# Binding a Strand Edge and Its Flanking Helices

An exposed β-strand edge poses a problem of geometry: its backbone can make hydrogen bonds only with a closely aligned partner. Add neighboring helices that mix nonpolar and charged side chains, and a binder has several kinds of chemistry to match at once. This is the site that an 81-residue minibinder faces on dehydrogenase/reductase SDR family member 6 from Panagrolaimus.

Target sequence: MMKRTIEIEAFLGFVRINTFFEIQICYKPIALTELAIPYLEKTKGCIINTSAPGGQKPYPIIAHASISKAALDHFARNYAAILAPMGIRINNLSPGLTDTPAINGRFKDIQKMADFFISQIPLGRMAKPEEMAEFMAFIASEKATYMTGQIITVDGGLLIHSPTIKLD

Starting binder: MLQIKFSKDNDFTDIYEETPGLANIVIIPEGGKEEVEEFVEPVLESDDDIVVVSPSKVKLDDGSKAYAAVLMSKEDVELLQ

In silico complex, binder last:
Amino acid sequence: MMKRTIEIEAFLGFVRINTFFEIQICYKPIALTELAIPYLEKTKGCIINTSAPGGQKPYPIIAHASISKAALDHFARNYAAILAPMGIRINNLSPGLTDTPAINGRFKDIQKMADFFISQIPLGRMAKPEEMAEFMAFIASEKATYMTGQIITVDGGLLIHSPTIKLD
Amino acid sequence: MLQIKFSKDNDFTDIYEETPGLANIVIIPEGGKEEVEEFVEPVLESDDDIVVVSPSKVKLDDGSKAYAAVLMSKEDVELLQ
Repeated sequence: MMKRTIEIEAFLGFVRINTFFEIQICYKPIALTELAIPYLEKTKGCIINTSAPGGQKPYPIIAHASISKAALDHFARNYAAILAPMGIRINNLSPGLTDTPAINGRFKDIQKMADFFISQIPLGRMAKPEEMAEFMAFIASEKATYMTGQIITVDGGLLIHSPTIKLD
Repeated sequence: MLQIKFSKDNDFTDIYEETPGLANIVIIPEGGKEEVEEFVEPVLESDDDIVVVSPSKVKLDDGSKAYAAVLMSKEDVELLQ
């Protein structure tokens, strides 16, 4: 079930990644950020982008999304340096698997898939939306004025998960 | 243009539940209401592939309030539907 379109999209995504990479992966976040700069500088505002652990490790099943998040992470690092003299902070939140209506709808048809992804999370569960929201509220606040250019992973340990070898 | 309507006093939980993992968020402190309204206008005019969720007033962790302008691609909005 999970494979019904993913292998085809990964192959076609390789062709579209070459076109999309030049246009979609980097252009829209950059253009949107550039439009916001005058308003952010005037108000001392900031930017929070939503990334994913797939920007920091490969997920071949969704390779184009994984590559896009890696580009988004590096975009935040570069623009933090550019924007810092203007008093503008930019950071990425990399949320793990989160229990939302949209995600639950995707898993109801593929129960084995949901069980597999949860098994890869060291904390053994999906996050609640509130667990992400609290970091957004912190990152945007005056409590985080020394944070810029950071990729903040909140994923229950998913990123650092390694297979356990059983020698019995 | 697709508008996702939030309650008038949203928090980041509401934003995250409606746009899980897909949004880029421009945060403007509460005194900047006019600036956030002016920012949204050129984004709406720039490209049909970008959807702007109406700015929400949110509470920050320091007790202050801000406007959160949530930006998504049209493709990402379609994934939510």

All structures and binding outcomes here are computer predictions, not measurements. In each round, a script alters the current lead, the best design so far. Residues belong to the binder unless marked as the target's.

## The second helix and the first strand

Round 1 changes leucine 22 to tyrosine and phenylalanine 39 to leucine. The pair is predicted to be tolerated, with no clear gain, so the starting design remains the lead. Leu39, in the second helix, meets target Leu35, Ala36 and Tyr39 as phenylalanine does, suggesting that this nonpolar patch does not require a ring. Tyr22 only grazes the target from its loop.

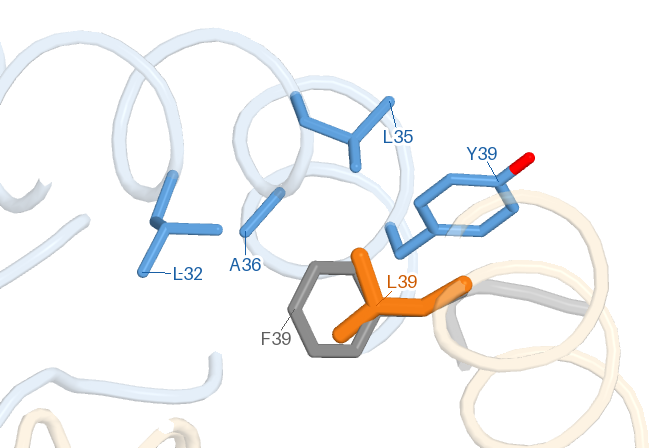
Phenylalanine 39 to leucine, with the old side chain in gray, the new one in orange, and target Leu32, Leu35, Ala36 and Tyr39 in blue. Only one of the repeated predictions is pictured each time, with dashes for its possible hydrogen bonds; the text counts only contacts that most of the models share.

Round 2 substitutes isoleucine 27 to aspartate, and predicted affinity decreases sharply. In the lead, this first-strand residue pairs its backbone with target Cys46 and rests against that residue and target Ala140. The variant cannot be placed reliably, plausibly because a carboxylate is costly to bury in such nonpolar surroundings. Ile27 stays.

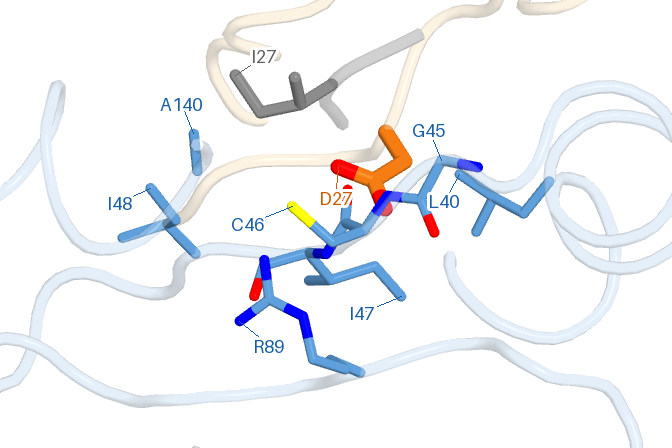
Isoleucine 27 to aspartate, with the variant overlaid on the earlier pose near target Cys46, Ile48 and Ala140.

Round 3 combines asparagine 24 to aspartate with valine 53 to asparagine. The design ranks higher and becomes the current lead. Position 24, on the first strand, still touches target Asn49 but trades its hydrogen bond there for one to the backbone of target Thr50. Loop position 53 has no lasting contact in either form, making Asp24 the likelier contributor, though neither is tested alone.

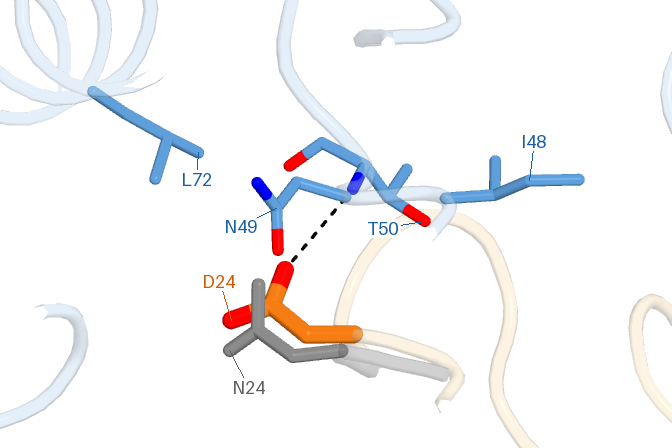
Asparagine 24 to aspartate beside target Ile48, Asn49 and Thr50.

## The third strand and the first helix

Round 4 changes lysine 57 to glutamate, leaving predicted binding about the same and the lead unchanged. Neither side chain engages the target from this third-strand position, which may be why reversing the charge matters little.

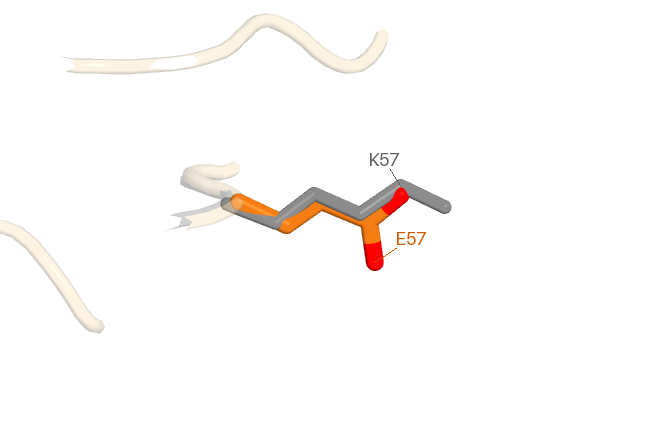
Lysine 57 to glutamate, with no target residue near enough to draw.

In round 5, threonine 13 to leucine is predicted to be severely damaging and is discarded. Thr13 lies in the first helix against target Glu130; leucine keeps that contact and adds target Pro129. The contacts do not explain the penalty, though a larger, wholly nonpolar group may fit poorly beside the glutamate.

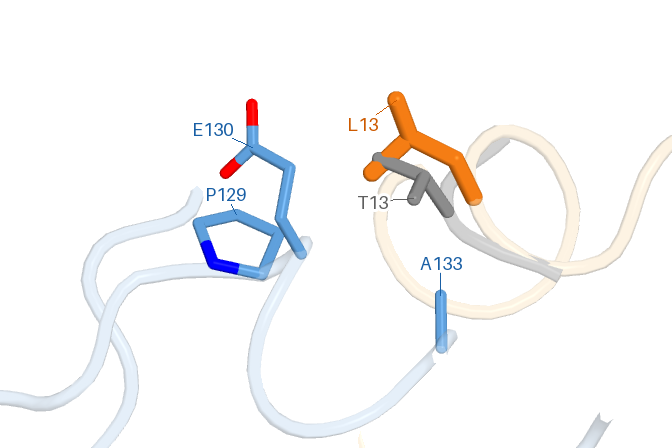
Threonine 13 to leucine near target Pro129, Glu130 and Ala133.

## The strand edge and its flanks

Round 6 brings together isoleucine 25 to tyrosine, glutamate 35 to phenylalanine and aspartate 61 to valine. The calculation strongly disfavors the set, and the lead holds. Tyr25 preserves the strand pairing with target Ile48, but Phe35 loses the second helix's salt bridge to target Lys42 and its neighboring contacts. In a loop, Val61 gives up backbone hydrogen bonds to target Ala137 and Lys143, plus a salt bridge to that lysine. These polar losses could account for the result.

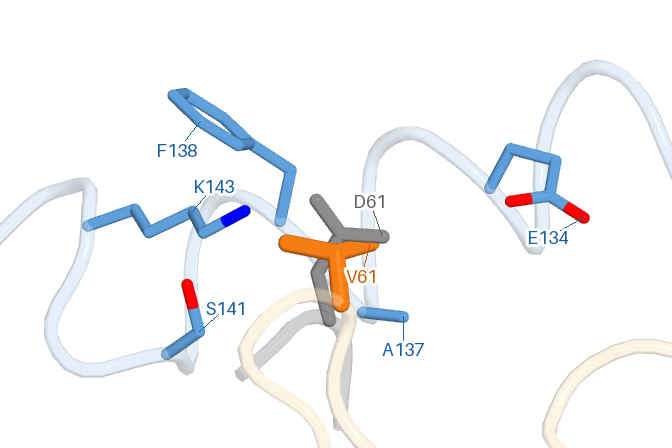
Aspartate 61 to valine among target Ala137, Phe138 and Lys143.

Round 7 tries phenylalanine 12 to tyrosine, isoleucine 27 to phenylalanine and leucine 71 to methionine. The variant ranks far lower and is dropped. Positions 12 and 27 keep their partners, Met71 on the fourth strand touches target Leu32 more fully, and Val26 loses target Ala36. Such modest changes offer no clear explanation, although the added bulk may strain the fit.

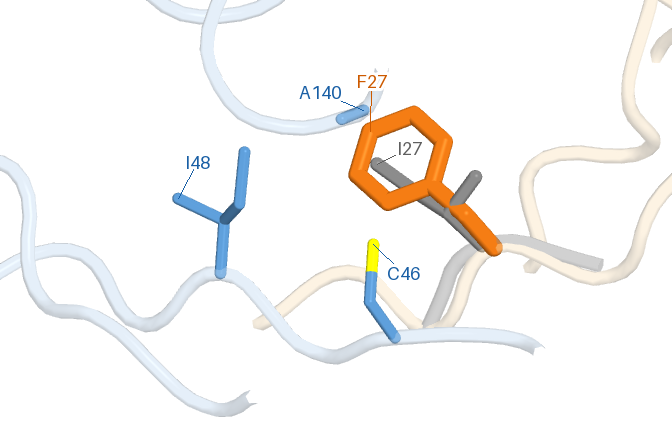
Isoleucine 27 to phenylalanine beside target Cys46, Ile48 and Ala140.

Round 8 changes proline 42 to alanine, which is predicted to improve binding and is carried forward. Proline only brushes target Leu35, whereas alanine settles against it, as does neighboring Val43. Alanine also restores a backbone NH, so a more regular second helix may present these nonpolar groups better.

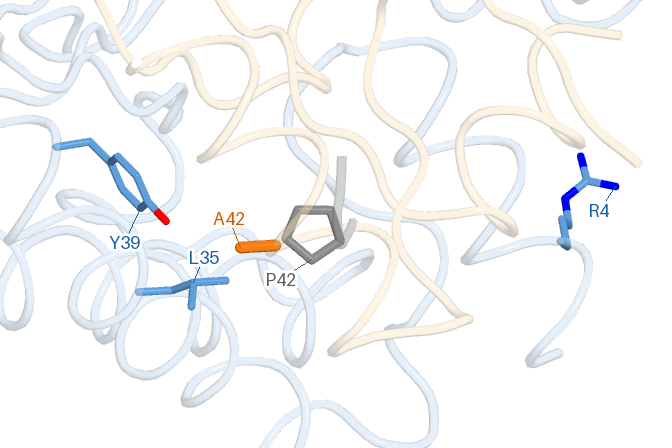
Proline 42 to alanine near target Leu35 and Tyr39.

Round 9 joins isoleucine 27 to aspartate with isoleucine 50 to alanine and glutamine 81 to methionine. Predicted affinity decreases steeply, so none is kept. Again, no dependable bound arrangement emerges. Asp27 may be sufficient cause, given round 2, which obscures any effect of shortening Ile50 against target Leu32 or changing the binder's tail.

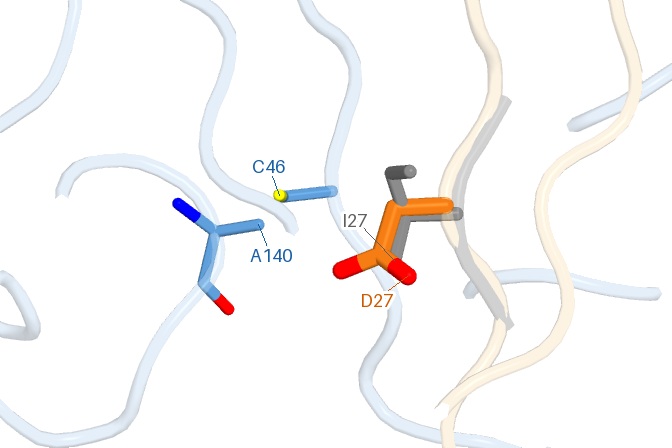
Isoleucine 27 to aspartate with target Cys46 and Ala140.

## The first helix and the adjoining loop

Round 10 pairs phenylalanine 12 to lysine with alanine 23 to tyrosine. Together they are predicted to impair binding greatly, and the lead stands. From the first helix, Phe12 covers target Ala133, Met136 and Ala137, a nonpolar surface that charged lysine fails to engage. Tyr23 adds loop contact with target Thr50, apparently too little to compensate.

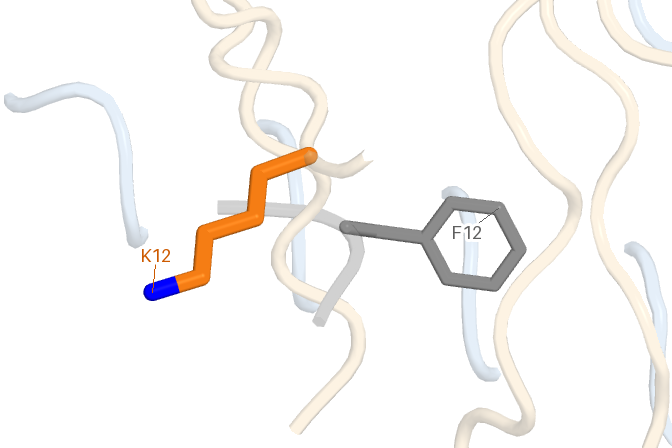
Phenylalanine 12 to lysine, with the old binder overlaid on the new pose and no target residue close enough to show.

Round 11 makes two substitutions, glycine 21 to glutamine and valine 26 to leucine. This design ranks lower and is set aside. Gln21 gains hydrogen bonds to the backbone of target Pro95 and Gly96, while Leu26 keeps the strand's contact with target Leu40. The decline is not evident from these contacts; perhaps the loop benefits from glycine's flexibility, or the strand from valine's branching.

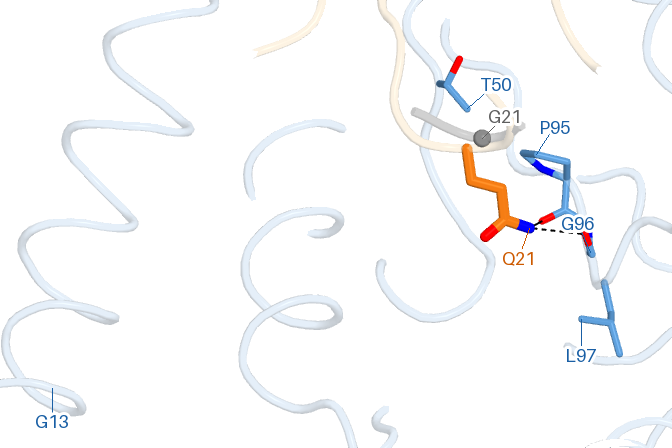
Glycine 21 to glutamine near target Thr50, Pro95 and Gly96.

Round 12 changes phenylalanine 12 to asparagine, isoleucine 50 to methionine and glutamate 78 to alanine. The combination is predicted to be highly damaging and is not retained. Small, polar Asn12 leaves the patch around target Met136, the likeliest cause, and Asp61 loses its salt bridge. Met50 keeps target Leu32 and reaches target Lys28, while position 78 stays out of contact.

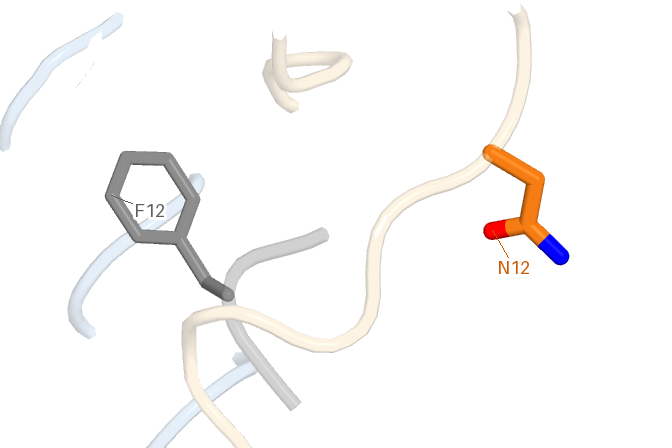
Phenylalanine 12 to asparagine, with the old binder superposed on the new pose and no target residue within drawing range.

## The helical faces and outer loops

Round 13 tests phenylalanine 12 to valine, aspartate 62 to lysine and aspartate 76 to tyrosine. It ranks far below the lead, which is kept. Val12 is nonpolar but no longer reaches target Ala137. Lys62 loses the loop's hold on target Ser141 and Glu142, and adjacent Asp61 loses its backbone pairing with target Ala137. Either region could be responsible; position 76 makes no persistent contact.

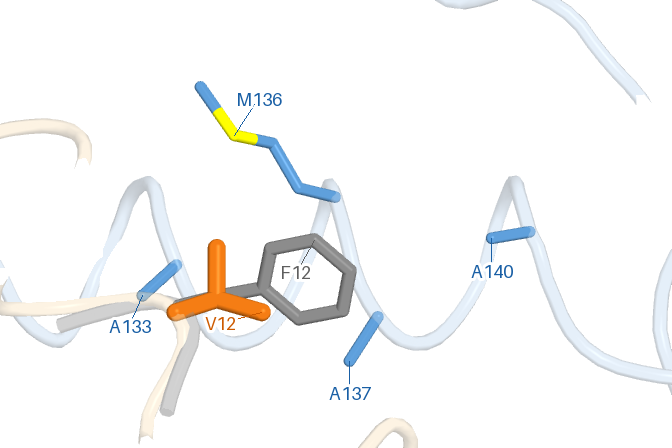
Phenylalanine 12 to valine facing target Ala133, Met136 and Ala137.

Round 14 alters the second helix with glutamate 38 to glutamine, phenylalanine 39 to tryptophan and alanine 42 to threonine. The calculation disfavors them, leaving the lead in place. All three retain their partners, and Thr42 adds a hydrogen bond to target Tyr39. However, Val43 parts from target Leu35, hinting that the larger residues disturb the helix's seating.

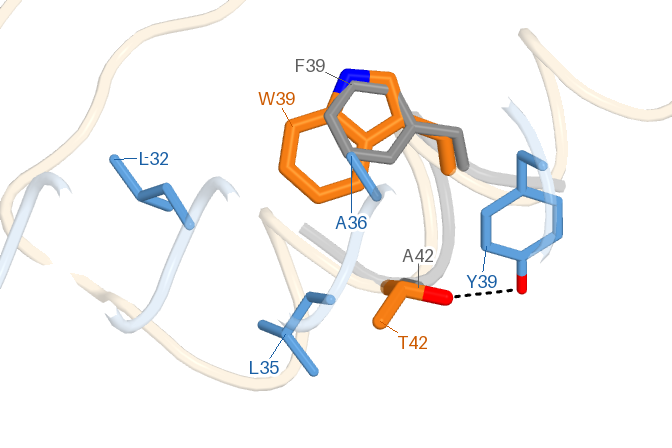
Phenylalanine 39 to tryptophan and alanine 42 to threonine beside target Leu35, Ala36 and Tyr39.

Round 15 introduces phenylalanine 12 to threonine, alanine 23 to valine and glutamate 38 to aspartate. Predicted affinity falls substantially, and the variant is discarded. Val23 and Asp38 keep their partners, but Thr12 disengages, the binder shifts, and Tyr16 loses target Pro95 and Thr98. This fits a role for Phe12 in anchoring the first helix.

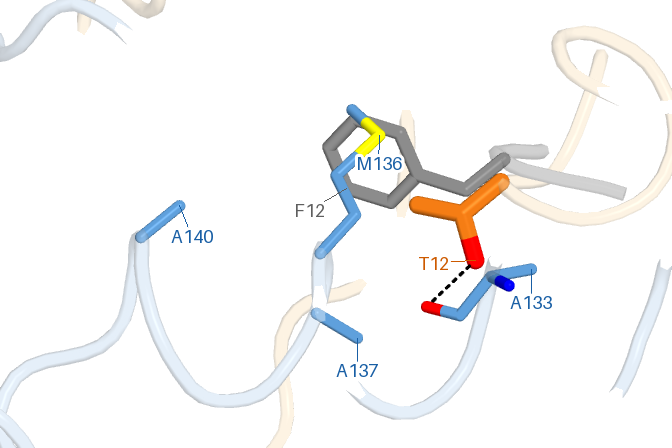
Phenylalanine 12 to threonine near target Ala133, Met136 and Ala137.

Round 16 combines asparagine 10 to alanine, proline 20 to glycine and aspartate 48 to leucine. The set is predicted to be advantageous and becomes the current lead. Where Asp48 has no stable contact, Leu48 reaches from its loop to target Tyr27, Ala31 and Leu32 and makes a backbone hydrogen bond to target Lys28. Covering this nonpolar patch plausibly outweighs reduced contact at position 20 and the loss of Asp47's salt bridge to target Lys28. Ala10 stays off the interface, and no substitution is isolated.

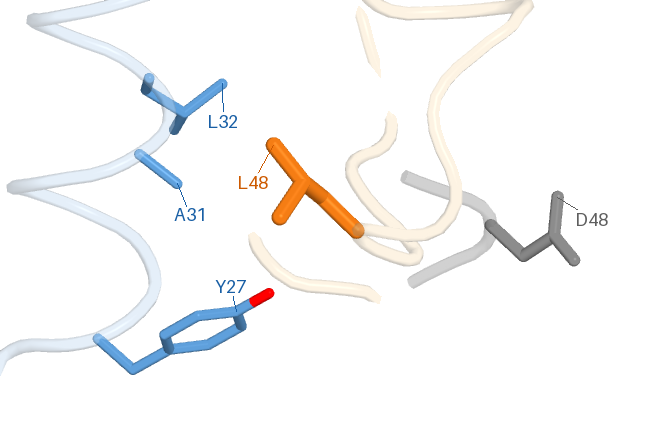
Aspartate 48 to leucine near target Tyr27, Ala31 and Leu32, with the old binder overlaid on the new pose.

## The whole interface

The best design is that of round 16, carrying Ala10, Gly20, Asp24, Ala42, Leu48 and Asn53. It ranks far higher than the start, and its interface is predicted with confidence.

Final binder: MLQIKFSKDADFTDIYEETGGLADIVIIPEGGKEEVEEFVEAVLESDLDIVVNSPSKVKLDDGSKAYAAVLMSKEDVELLQ

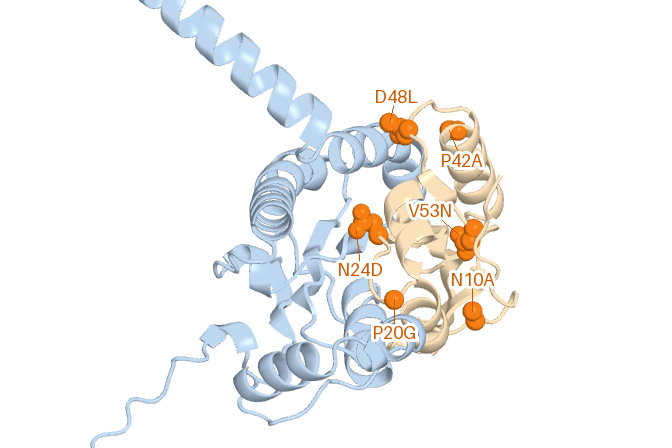
The final complex, with the target in pale blue, the binder in pale orange and side chains that differ from the start as orange spheres.

The predictions favor a binder that pairs positions 25 and 27 with the backbone of target Ile48 and Cys46, with nonpolar isoleucine at 27 and a hydrogen bond acceptor such as Asp24 near target Thr50. On one flank, they favor small Thr13, Phe12 over the patch around target Met136, and the polar contacts of Asp61 and Asp62. On the other, they favor Ala42, phenylalanine or leucine at 39, Leu48 against the target helix and Glu35 beside target Lys42. Of these preferences, only those at 13, 27 and 42 rest on single substitutions.

The calculations argue against aspartate at 27 and leucine at 13 and, less directly, against replacing Phe12, stripping out salt bridges or adding bulk where side chains already fit. Extra contacts alone do not ensure higher predicted affinity.